# Editing a minibinder against an Asgard DUF371 protein

A tyrosine on a surface loop is the landmark of this binding site, offering its aromatic ring beside a patch of arginines and a stretch of accessible backbone. It belongs to the target, a DUF371 domain-containing protein from the Asgard group. The binder is a helical miniprotein of 73 residues.

Target sequence: MSMIRVIFSARGHENILSTHKSTMELTKEDYLTTAGTCIVGVRCSIALNDLSEEVLYIATKRATVIELEMRSGNIKEIVIGHGSPGLTYKDSVSMVARTSGYECDRTLMVGADKAAADLSRKFIDRIARSDVEIDCELRFLTGS

Starting binder: MSLATLVYIAMNGSEKAKRAAIKELVRRLGGNQEEQKKALAQVAKEEGMTKQGARQTIDSVQEMMHEELQRQQ

In silico complex, binder last:
């Protein structure tokens, strides 16, 4: 078993609703309206294209487990999905976890166990405030 | 029916209406992601969506079209 860890940060925003049923998103943008129902963090310190070639190689394997942990204060959420051969990690703005198998340049993981709407309301209530710190960690786990 | 109306139904309709709208979008736009994105971006522009709203709409519609294409196989 091997694991690559990527530590990064995001911020809350007063307009976070976290109601999208199939995705959740972290974005480098500092702007969020209530139309952005998948976005659960803004001013993210990274986007997909900041991840290394080694991370991308591992993420293209279906067997790779991809975990996203988000913590604010004593409250955390973990979203778990897996890699896929069509992941590109080309996007320069966002990272999107998908409950589906859809691959595009913005896709971080497929088969995620939670979309934005599935995140606990306790966590969302914590981060739906301007500039609240969110400590984030991506973990890429291989079973071989 | 206009592409804009199909997109609206895909985002906001009942599950039955969404499925029908997505099937029609697949029929009209095909399965090429870049061509889909171009057409959907034009709809978003004509409907006056914000940049962020357009991105989410295009992303969601393309995901639903992908799922529909998988079912058709």
């Amino acid at each position: 078993m091997s694991m690559i860890r990527v530590i990064f940060s995001a911020r809350g925003h007063e307009n976070i609703l976290s109601t999208h049923k199939s995705t959740m998103e972290l974005t480098k943008e500092d702007y969020l309206t209530t139309a952005g129902t998948c976005i659960v963090g803004v001013r993210c310190s990274i986007a997909l294209n900041d991840l290394s070639e080694e991370v991308l190689y591992i993420a293209t394997k279906r067997a790779t487990v991809i975990e996203l942990e988000m913590r604010s204060g004593n409250i955390k959420e973990i979203v778990i999905g897996h890699g896929s051969p069509g992941l590109t990690y080309k996007d320069s703005v966002s990272m999107v976890a998908r409950t589906s198998g859809y691959e595009c340049d913005r896709t971080l993981m497929v088969g995620a166990d939670k979309a934005a709407a599935d995140l606990s309301r306790k966590f969302i209530d914590r981060i739906a405030r301007s500039d609240v710190e969110i400590d984030c960690e991506l973990r890429f786990l291989t079973g071989s | 029916m206009s592409l804009a109306t199909l997109v609206y139904i895909a985002m906001n309709g009942s599950e039955k209406a969404k499925r029908a709208a997505i099937k029609e979008l697949v029929r009209r736009l095909g399965g090429n992601q870049e061509e889909q994105k171009k057409a959907l971006a034009q709809v978003a522009k004509e409907e006056g969506m914000t940049k962020q709203g357009a991105r989410q709409t295009i992303d969601s519609v393309q995901e639903m079209m992908h799922e529909e294409l998988q079912r058709q196989q």

Every structure here is computed, and every binding outcome is a prediction rather than a measurement. Each variant is made from, and compared with, the best design so far, called the incumbent. The starting binder meets the target mainly through its fourth helix.

1. What does Glu63→Ser do? On helix 4, the binder's Glu63 forms a salt bridge with target Arg98, hydrogen-bonds to Ser22 and Ser100, and rests against Ser100 and Tyr102. Prediction: the modelled interface deteriorates sharply. Serine keeps only the Tyr102 contact, probably because it lacks both the reach and the charge for the others.

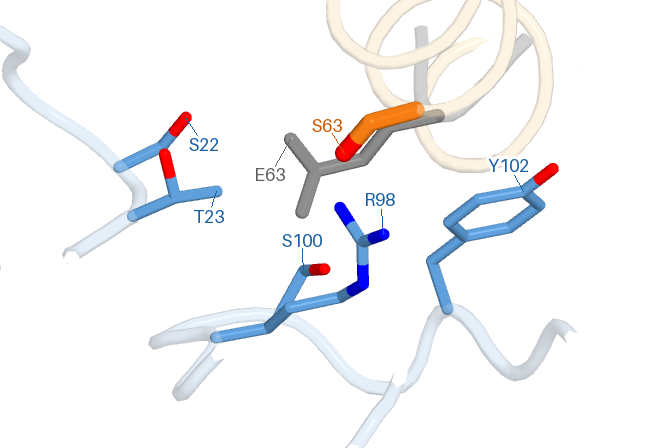
Glu63→Ser, with the old side chain in gray, the new one in orange, and target residues including Ser22, Arg98, Ser100 and Tyr102 in blue. Only one of the repeated predictions is pictured each time, with dashes for its possible hydrogen bonds; the text goes by what most predictions agree on, which may be fewer bonds.

2. How do Gln56→His and Gln62→Asp fare together? Binder Gln56 hydrogen-bonds to the backbone of target Ala35, Thr37 and Cys38 and to the Thr37 side chain, while binder Gln62 leans on target Tyr102. Prediction: this variant is expected to bind much more weakly. Histidine touches target His20 and Cys38 but keeps only the hydrogen bond to Ala35, and aspartate hardly reaches Tyr102. Either loss could be responsible.

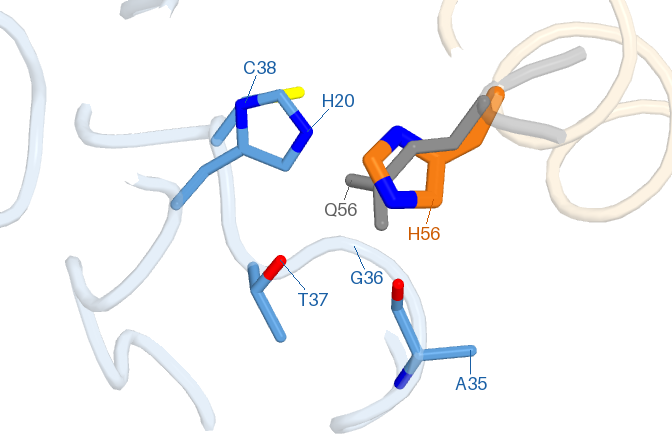
Gln56→His beside target His20 and the loop from Ala35 to Cys38.

3. What about Glu63→Thr, again replacing the partner of target Arg98, Ser22 and Ser100? Prediction: computed affinity is far lower. The variant cannot be placed reliably, so its contacts are unknown, though threonine plausibly shares serine's handicap of being short and neutral.

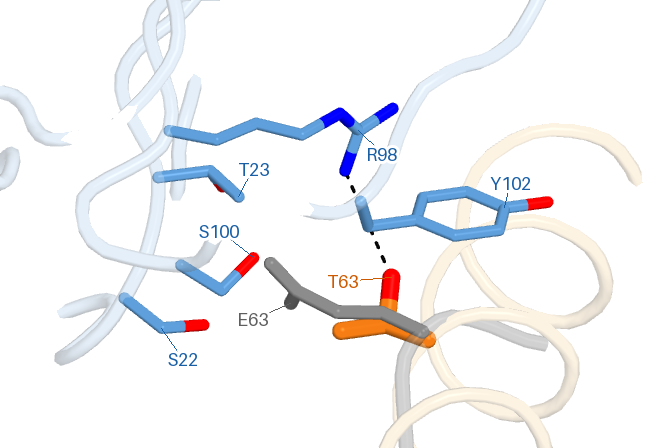
Glu63→Thr with target Ser22, Arg98, Ser100 and Tyr102.

4. What happens when Gln52→Lys accompanies Glu63→Ser? Binder Gln52 hydrogen-bonds to target Glu29 and the backbone of Tyr31 and Thr33, while binder Glu63 pairs with target Arg98. Prediction: the combination is expected to impair binding severely. No trustworthy pose emerges, and since the serine edit is very damaging alone, the lysine's share cannot be judged.

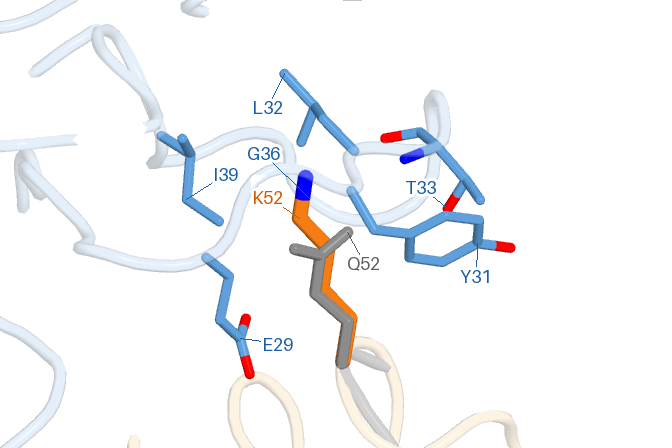
Gln52→Lys, with the variant overlaid on the earlier design's pose, near target Glu29, Tyr31, Thr33 and Ile39.

5. What follows from Gln56→Glu? The binder's amide lies along the target loop from Ala35 to Cys38, hydrogen-bonding mostly to its backbone. Prediction: the variant is expected to bind more tightly, and it becomes the incumbent. Glutamate gives up the bond to Ala35, keeps those to Thr37 and Cys38, and adds packing against target His20. Elsewhere, binder Gln52 gains a bond to the side chain of target Thr33, and binder Glu67 meets target Ser100. A likely explanation is that a carboxylate accepts hydrogen bonds from backbone NH and hydroxyl groups more strongly than an amide of the same length.

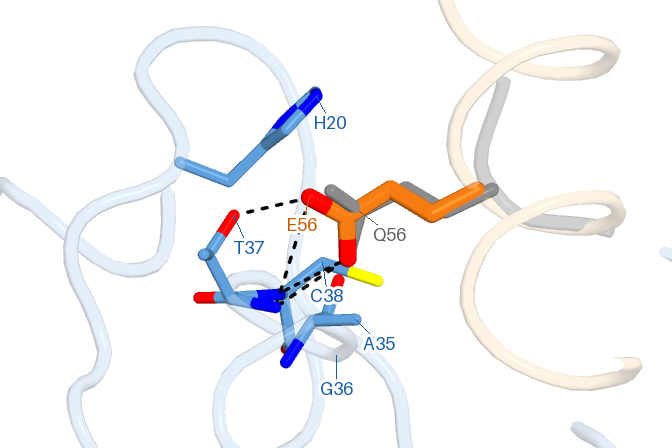
Gln56→Glu with target His20, Gly36, Thr37 and Cys38.

6. Does His66→Trp change things? The binder's histidine sits against target Tyr102. Prediction: the edit is expected to be tolerated, with no clear gain, so it is not kept. Tryptophan covers target Gly101 as well as Tyr102, while binder Glu67 loses touch with target Ser100. Extra ring surface seems to add little here.

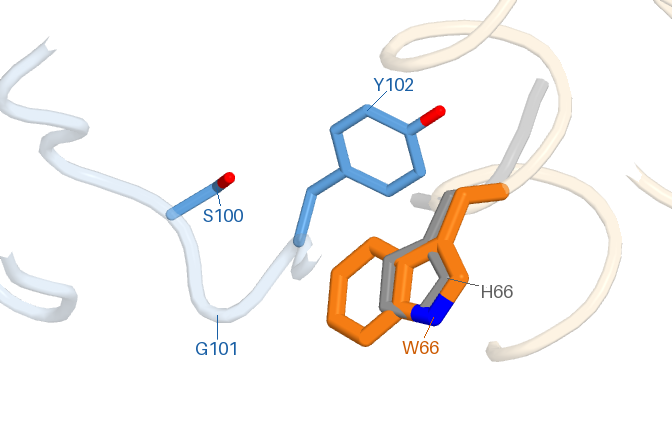
His66→Trp beside target Ser100, Gly101 and Tyr102.

7. What is the effect of Gln52→Gly? In the incumbent, this glutamine hydrogen-bonds to target Glu29, Tyr31 and Thr33 and nestles among Tyr31, Leu32 and Ile39. Prediction: modelled affinity is much lower. Only a faint contact with Tyr31 survives. Losing the side chain's network probably explains the drop, and glycine may also loosen the helix.

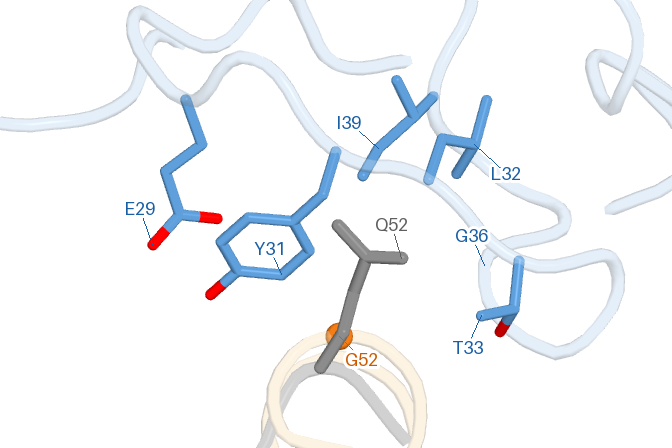
Gln52→Gly with target Glu29, Tyr31, Leu32, Thr33 and Ile39.

8. How does the design respond to Thr50→Asp with Ser60→Thr? Binder Thr50, in the loop before helix 4, only grazes target Ala35, and binder Ser60 hydrogen-bonds to target His20. Prediction: the modelled interface improves, and both edits join Glu56 in the incumbent. Aspartate touches and hydrogen-bonds to target Thr33, whose side chain loses its bond to binder Gln52. Threonine keeps the His20 bond and adds packing, presumably through its methyl group. Either edit, or both, may supply the gain.

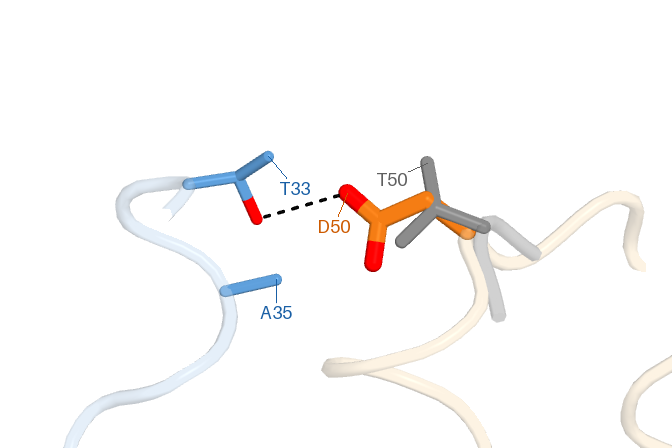
Thr50→Asp near target Thr33 and Ala35.

9. What do Gln33→Met and His66→Tyr bring? Both binder residues contact target Tyr102, and the glutamine, on helix 3, also bonds to the backbone of target Glu103. Prediction: computed affinity is about the same, and the incumbent stays. Methionine keeps the packing without the hydrogen bond, while tyrosine spreads onto target Gly101. The effects may be small or may cancel.

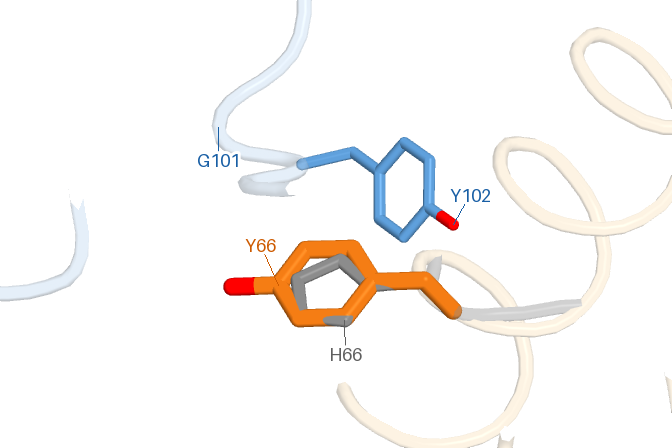
His66→Tyr with target Gly101 and Tyr102.

10. Does Leu29→Ile matter? This leucine on the binder's second helix has no consistent contact with the target. Prediction: the swap is expected to be tolerated, leaving the incumbent in place. Isoleucine makes no lasting contact either, which probably explains the indifference.

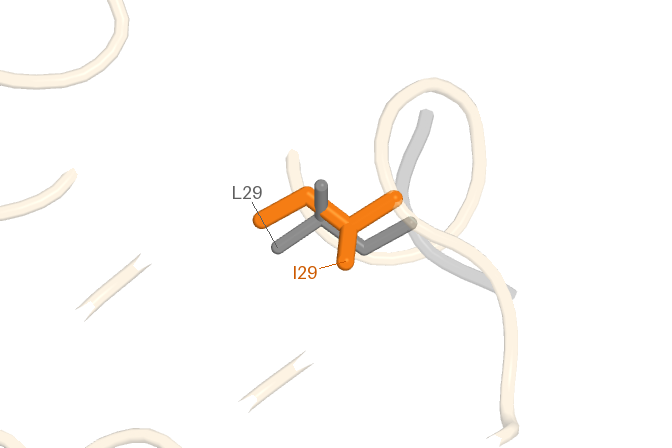
Leu29→Ile, with no target residue near enough to draw.

11. What comes of Arg55→Leu? Binder Arg55 forms salt bridges with target Glu25 and Glu29, and lies against Arg106 despite their shared positive charge. Prediction: the variant is expected to bind more weakly. Leucine still touches Arg106, but the bridges vanish, and binder Asp50, Gln52 and Glu56 lose some contact too. Binder Lys51 picks up target Glu29, yet neither that nor relief from repulsion appears to repay the loss.

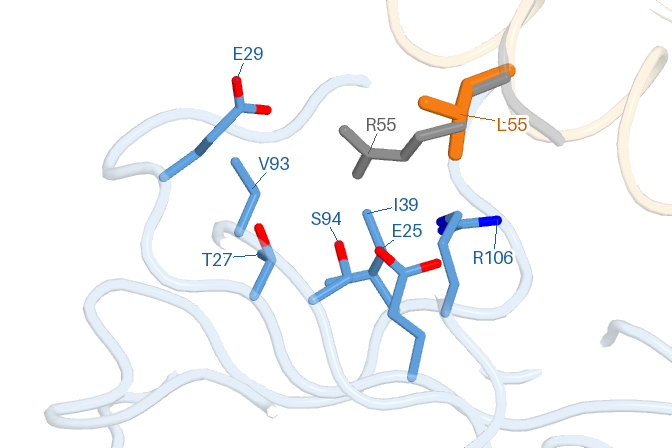
Arg55→Leu among target Glu25, Glu29 and Arg106.

12. And Arg55→Ser with His66→Gln? The binder's arginine pairs with target Glu25 and Glu29, and its histidine rests on target Tyr102. Prediction: the pair is expected to be highly damaging. Glutamine preserves the Tyr102 contact, but serine only brushes target Arg106, and binder Lys51 again turns to target Glu29. The missing arginine is the likelier cause, although these edits are not tested separately.

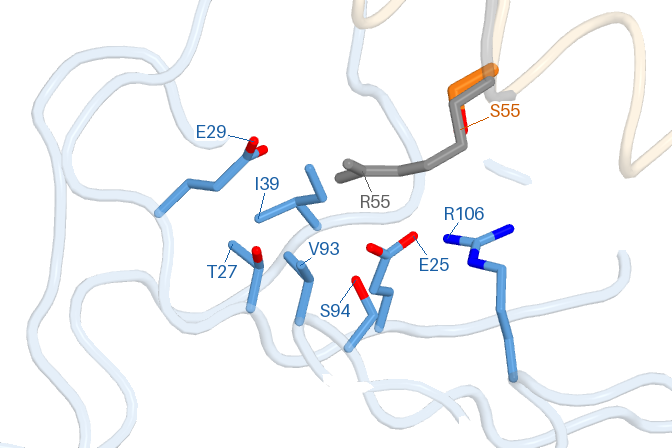
Arg55→Ser with target Glu25, Glu29 and Arg106.

13. Where do Gly53→Arg and His66→Tyr lead? Binder Gly53 scarcely meets target Ala35, while binder His66 contacts target Tyr102. Prediction: the modelled interface deteriorates. Arginine presses on Ala35, and tyrosine adds packing and a backbone hydrogen bond at target Gly101. However, binder Asp50 loses its hold on target Thr33, whose side chain bonds to binder Gln52 again. Since the tyrosine is tolerated in variant 9, crowding by arginine is a reasonable but unproven explanation.

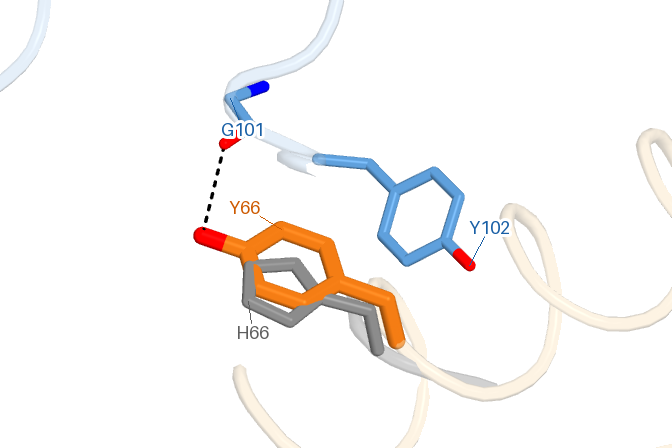
His66→Tyr alongside target Gly101 and Tyr102.

14. How do Glu56→Met and Glu63→Phe play out? The first binder glutamate bonds to target Thr37 and Cys38, the second to Ser22, Arg98 and Ser100. Prediction: computed affinity is far lower. Methionine touches only target His20, and phenylalanine lies on Ser100 and Tyr102. Hydrophobic packing apparently cannot replace the polar bonds, though the damage cannot be divided between the edits.

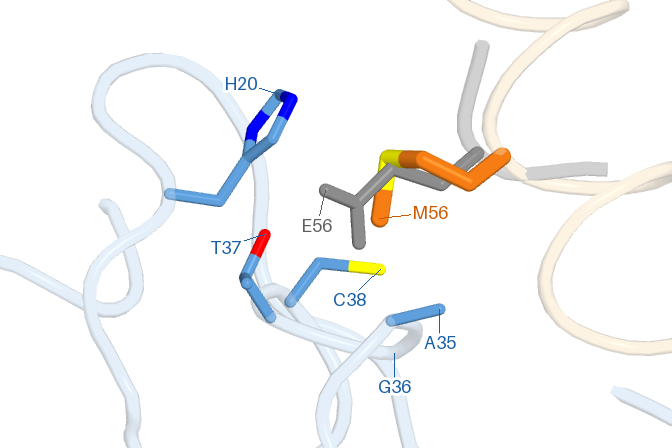
Glu56→Met beside target His20, Thr37 and Cys38.

15. What does Lys51→Val change? In the incumbent, this binder lysine makes only glancing contact with target Glu29 and Tyr31. Prediction: modelled binding is essentially unchanged, and the edit is not carried forward. Valine skims the same residues, suggesting that this position contributes little.

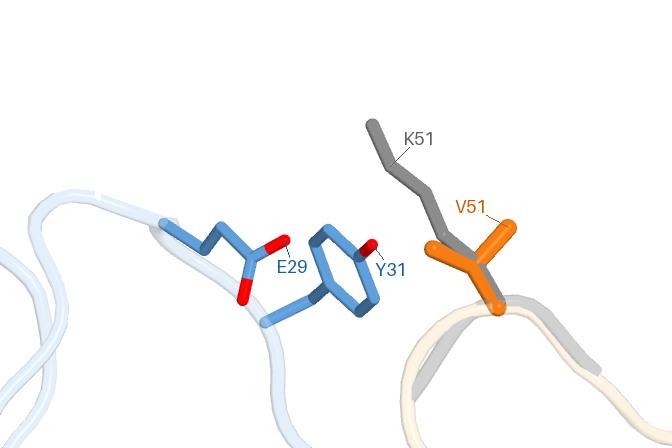
Lys51→Val near target Glu29 and Tyr31.

16. How does Arg55→Met fare, putting a long, flexible side chain where arginine pairs with target Glu25 and Glu29? Prediction: the edit is expected to impair binding greatly. Like leucine, methionine contacts target Arg106, forms no salt bridges and costs its neighbours some contacts. Every replacement tried here removes the positive charge, which is probably what matters. The contacts do not clearly explain why methionine fares worse than leucine.

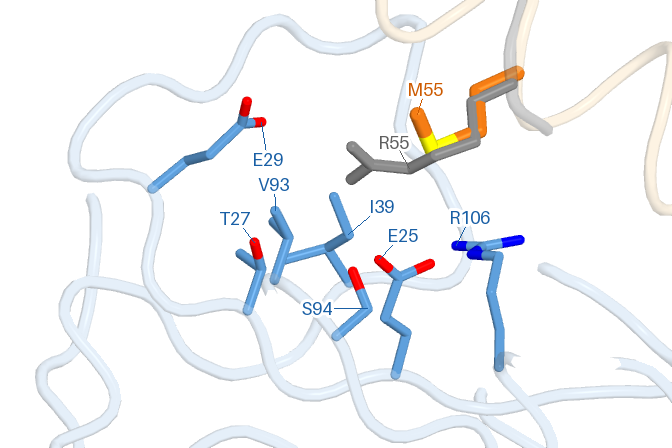
Arg55→Met among target Glu25, Glu29 and Arg106.

17. What happens with Glu63→Tyr, which puts a hydroxyl-bearing ring where glutamate bonds to target Ser22, Arg98 and Ser100? Prediction: the variant is expected to bind much more weakly. Tyrosine lies against Ser22 and Tyr102 but restores none of those bonds, and binder Gln33 and Thr60 lose packing. With small and large replacements both faring badly, the carboxylate itself seems to be what this spot needs.

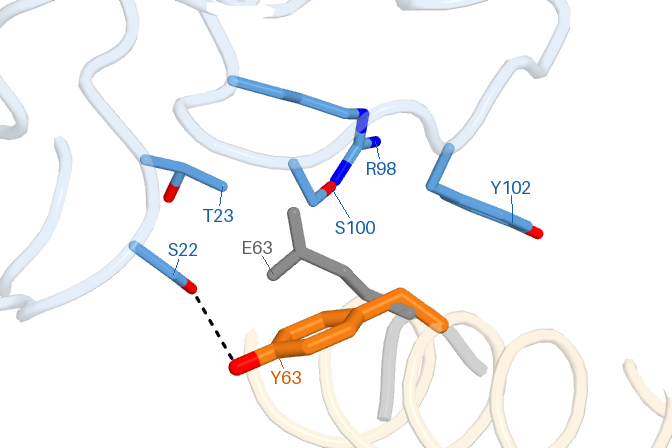
Glu63→Tyr with target Ser22, Arg98, Ser100 and Tyr102.

18. What results from Gln52→Asn? The binder's glutamine bonds to target Glu29 and the backbone of Tyr31 and Thr33, and reaches Ile39. Prediction: the edit is expected to be tolerated, and the incumbent remains. Asparagine gives up Glu29 and Ile39 but bonds to both backbone and side chain of Thr33, fitting among target Tyr31, Leu32, Ala35 and Gly36. Unlike glycine, a shorter amide can apparently find an equivalent grip on this loop.

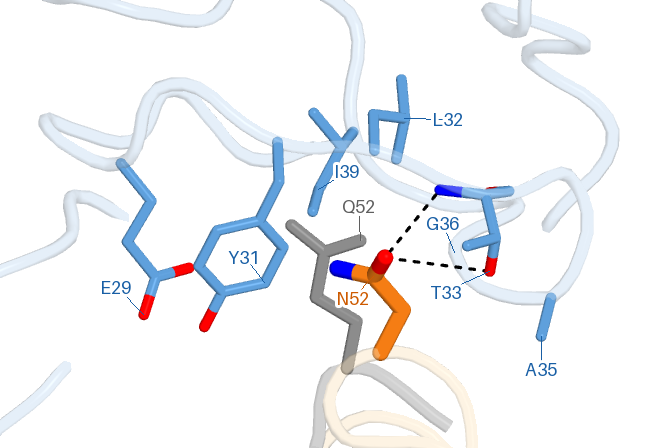
Gln52→Asn with target Tyr31, Leu32, Thr33, Ala35 and Gly36.

The best design overall is variant 8, carrying Thr50→Asp, Gln56→Glu and Ser60→Thr. Its predicted affinity is much higher than that of the starting binder, and its interface is modelled with confidence.

Final binder: MSLATLVYIAMNGSEKAKRAAIKELVRRLGGNQEEQKKALAQVAKEEGMDKQGARETIDTVQEMMHEELQRQQ

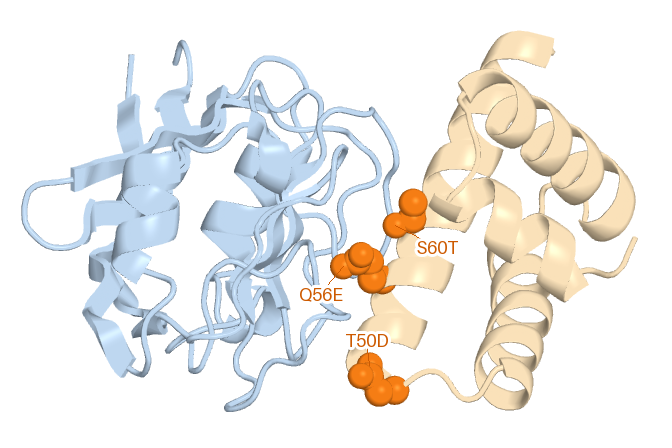
The final complex, with the target in pale blue, the binder in pale orange, and side chains that differ from the start as orange spheres.

The predictions favor a binder that lines helix 4 with well-matched polar side chains. Position 63 calls for glutamate to meet target Arg98, Ser22 and Ser100, and position 55 for arginine to pair with target Glu25 and Glu29. Position 56 does best with glutamate against target Thr37 and Cys38, and position 52 with an amide, glutamine or asparagine, against the loop around target Thr33. Binder Asp50 and Thr60 are favored as a pair. Binder Asp59 bridges target Arg98 and Arg106, though no variant tests it.

There appears to be more freedom at binder positions 29, 33, 51 and 66, where larger rings at 66 bring no predicted gain. The predictions argue against neutralizing positions 55 or 63, removing the side chain at 52, and probably against histidine or methionine at 56 and bulk at 53. At this site, they favor keeping salt bridges and hydrogen bonds over trading them for hydrophobic contact.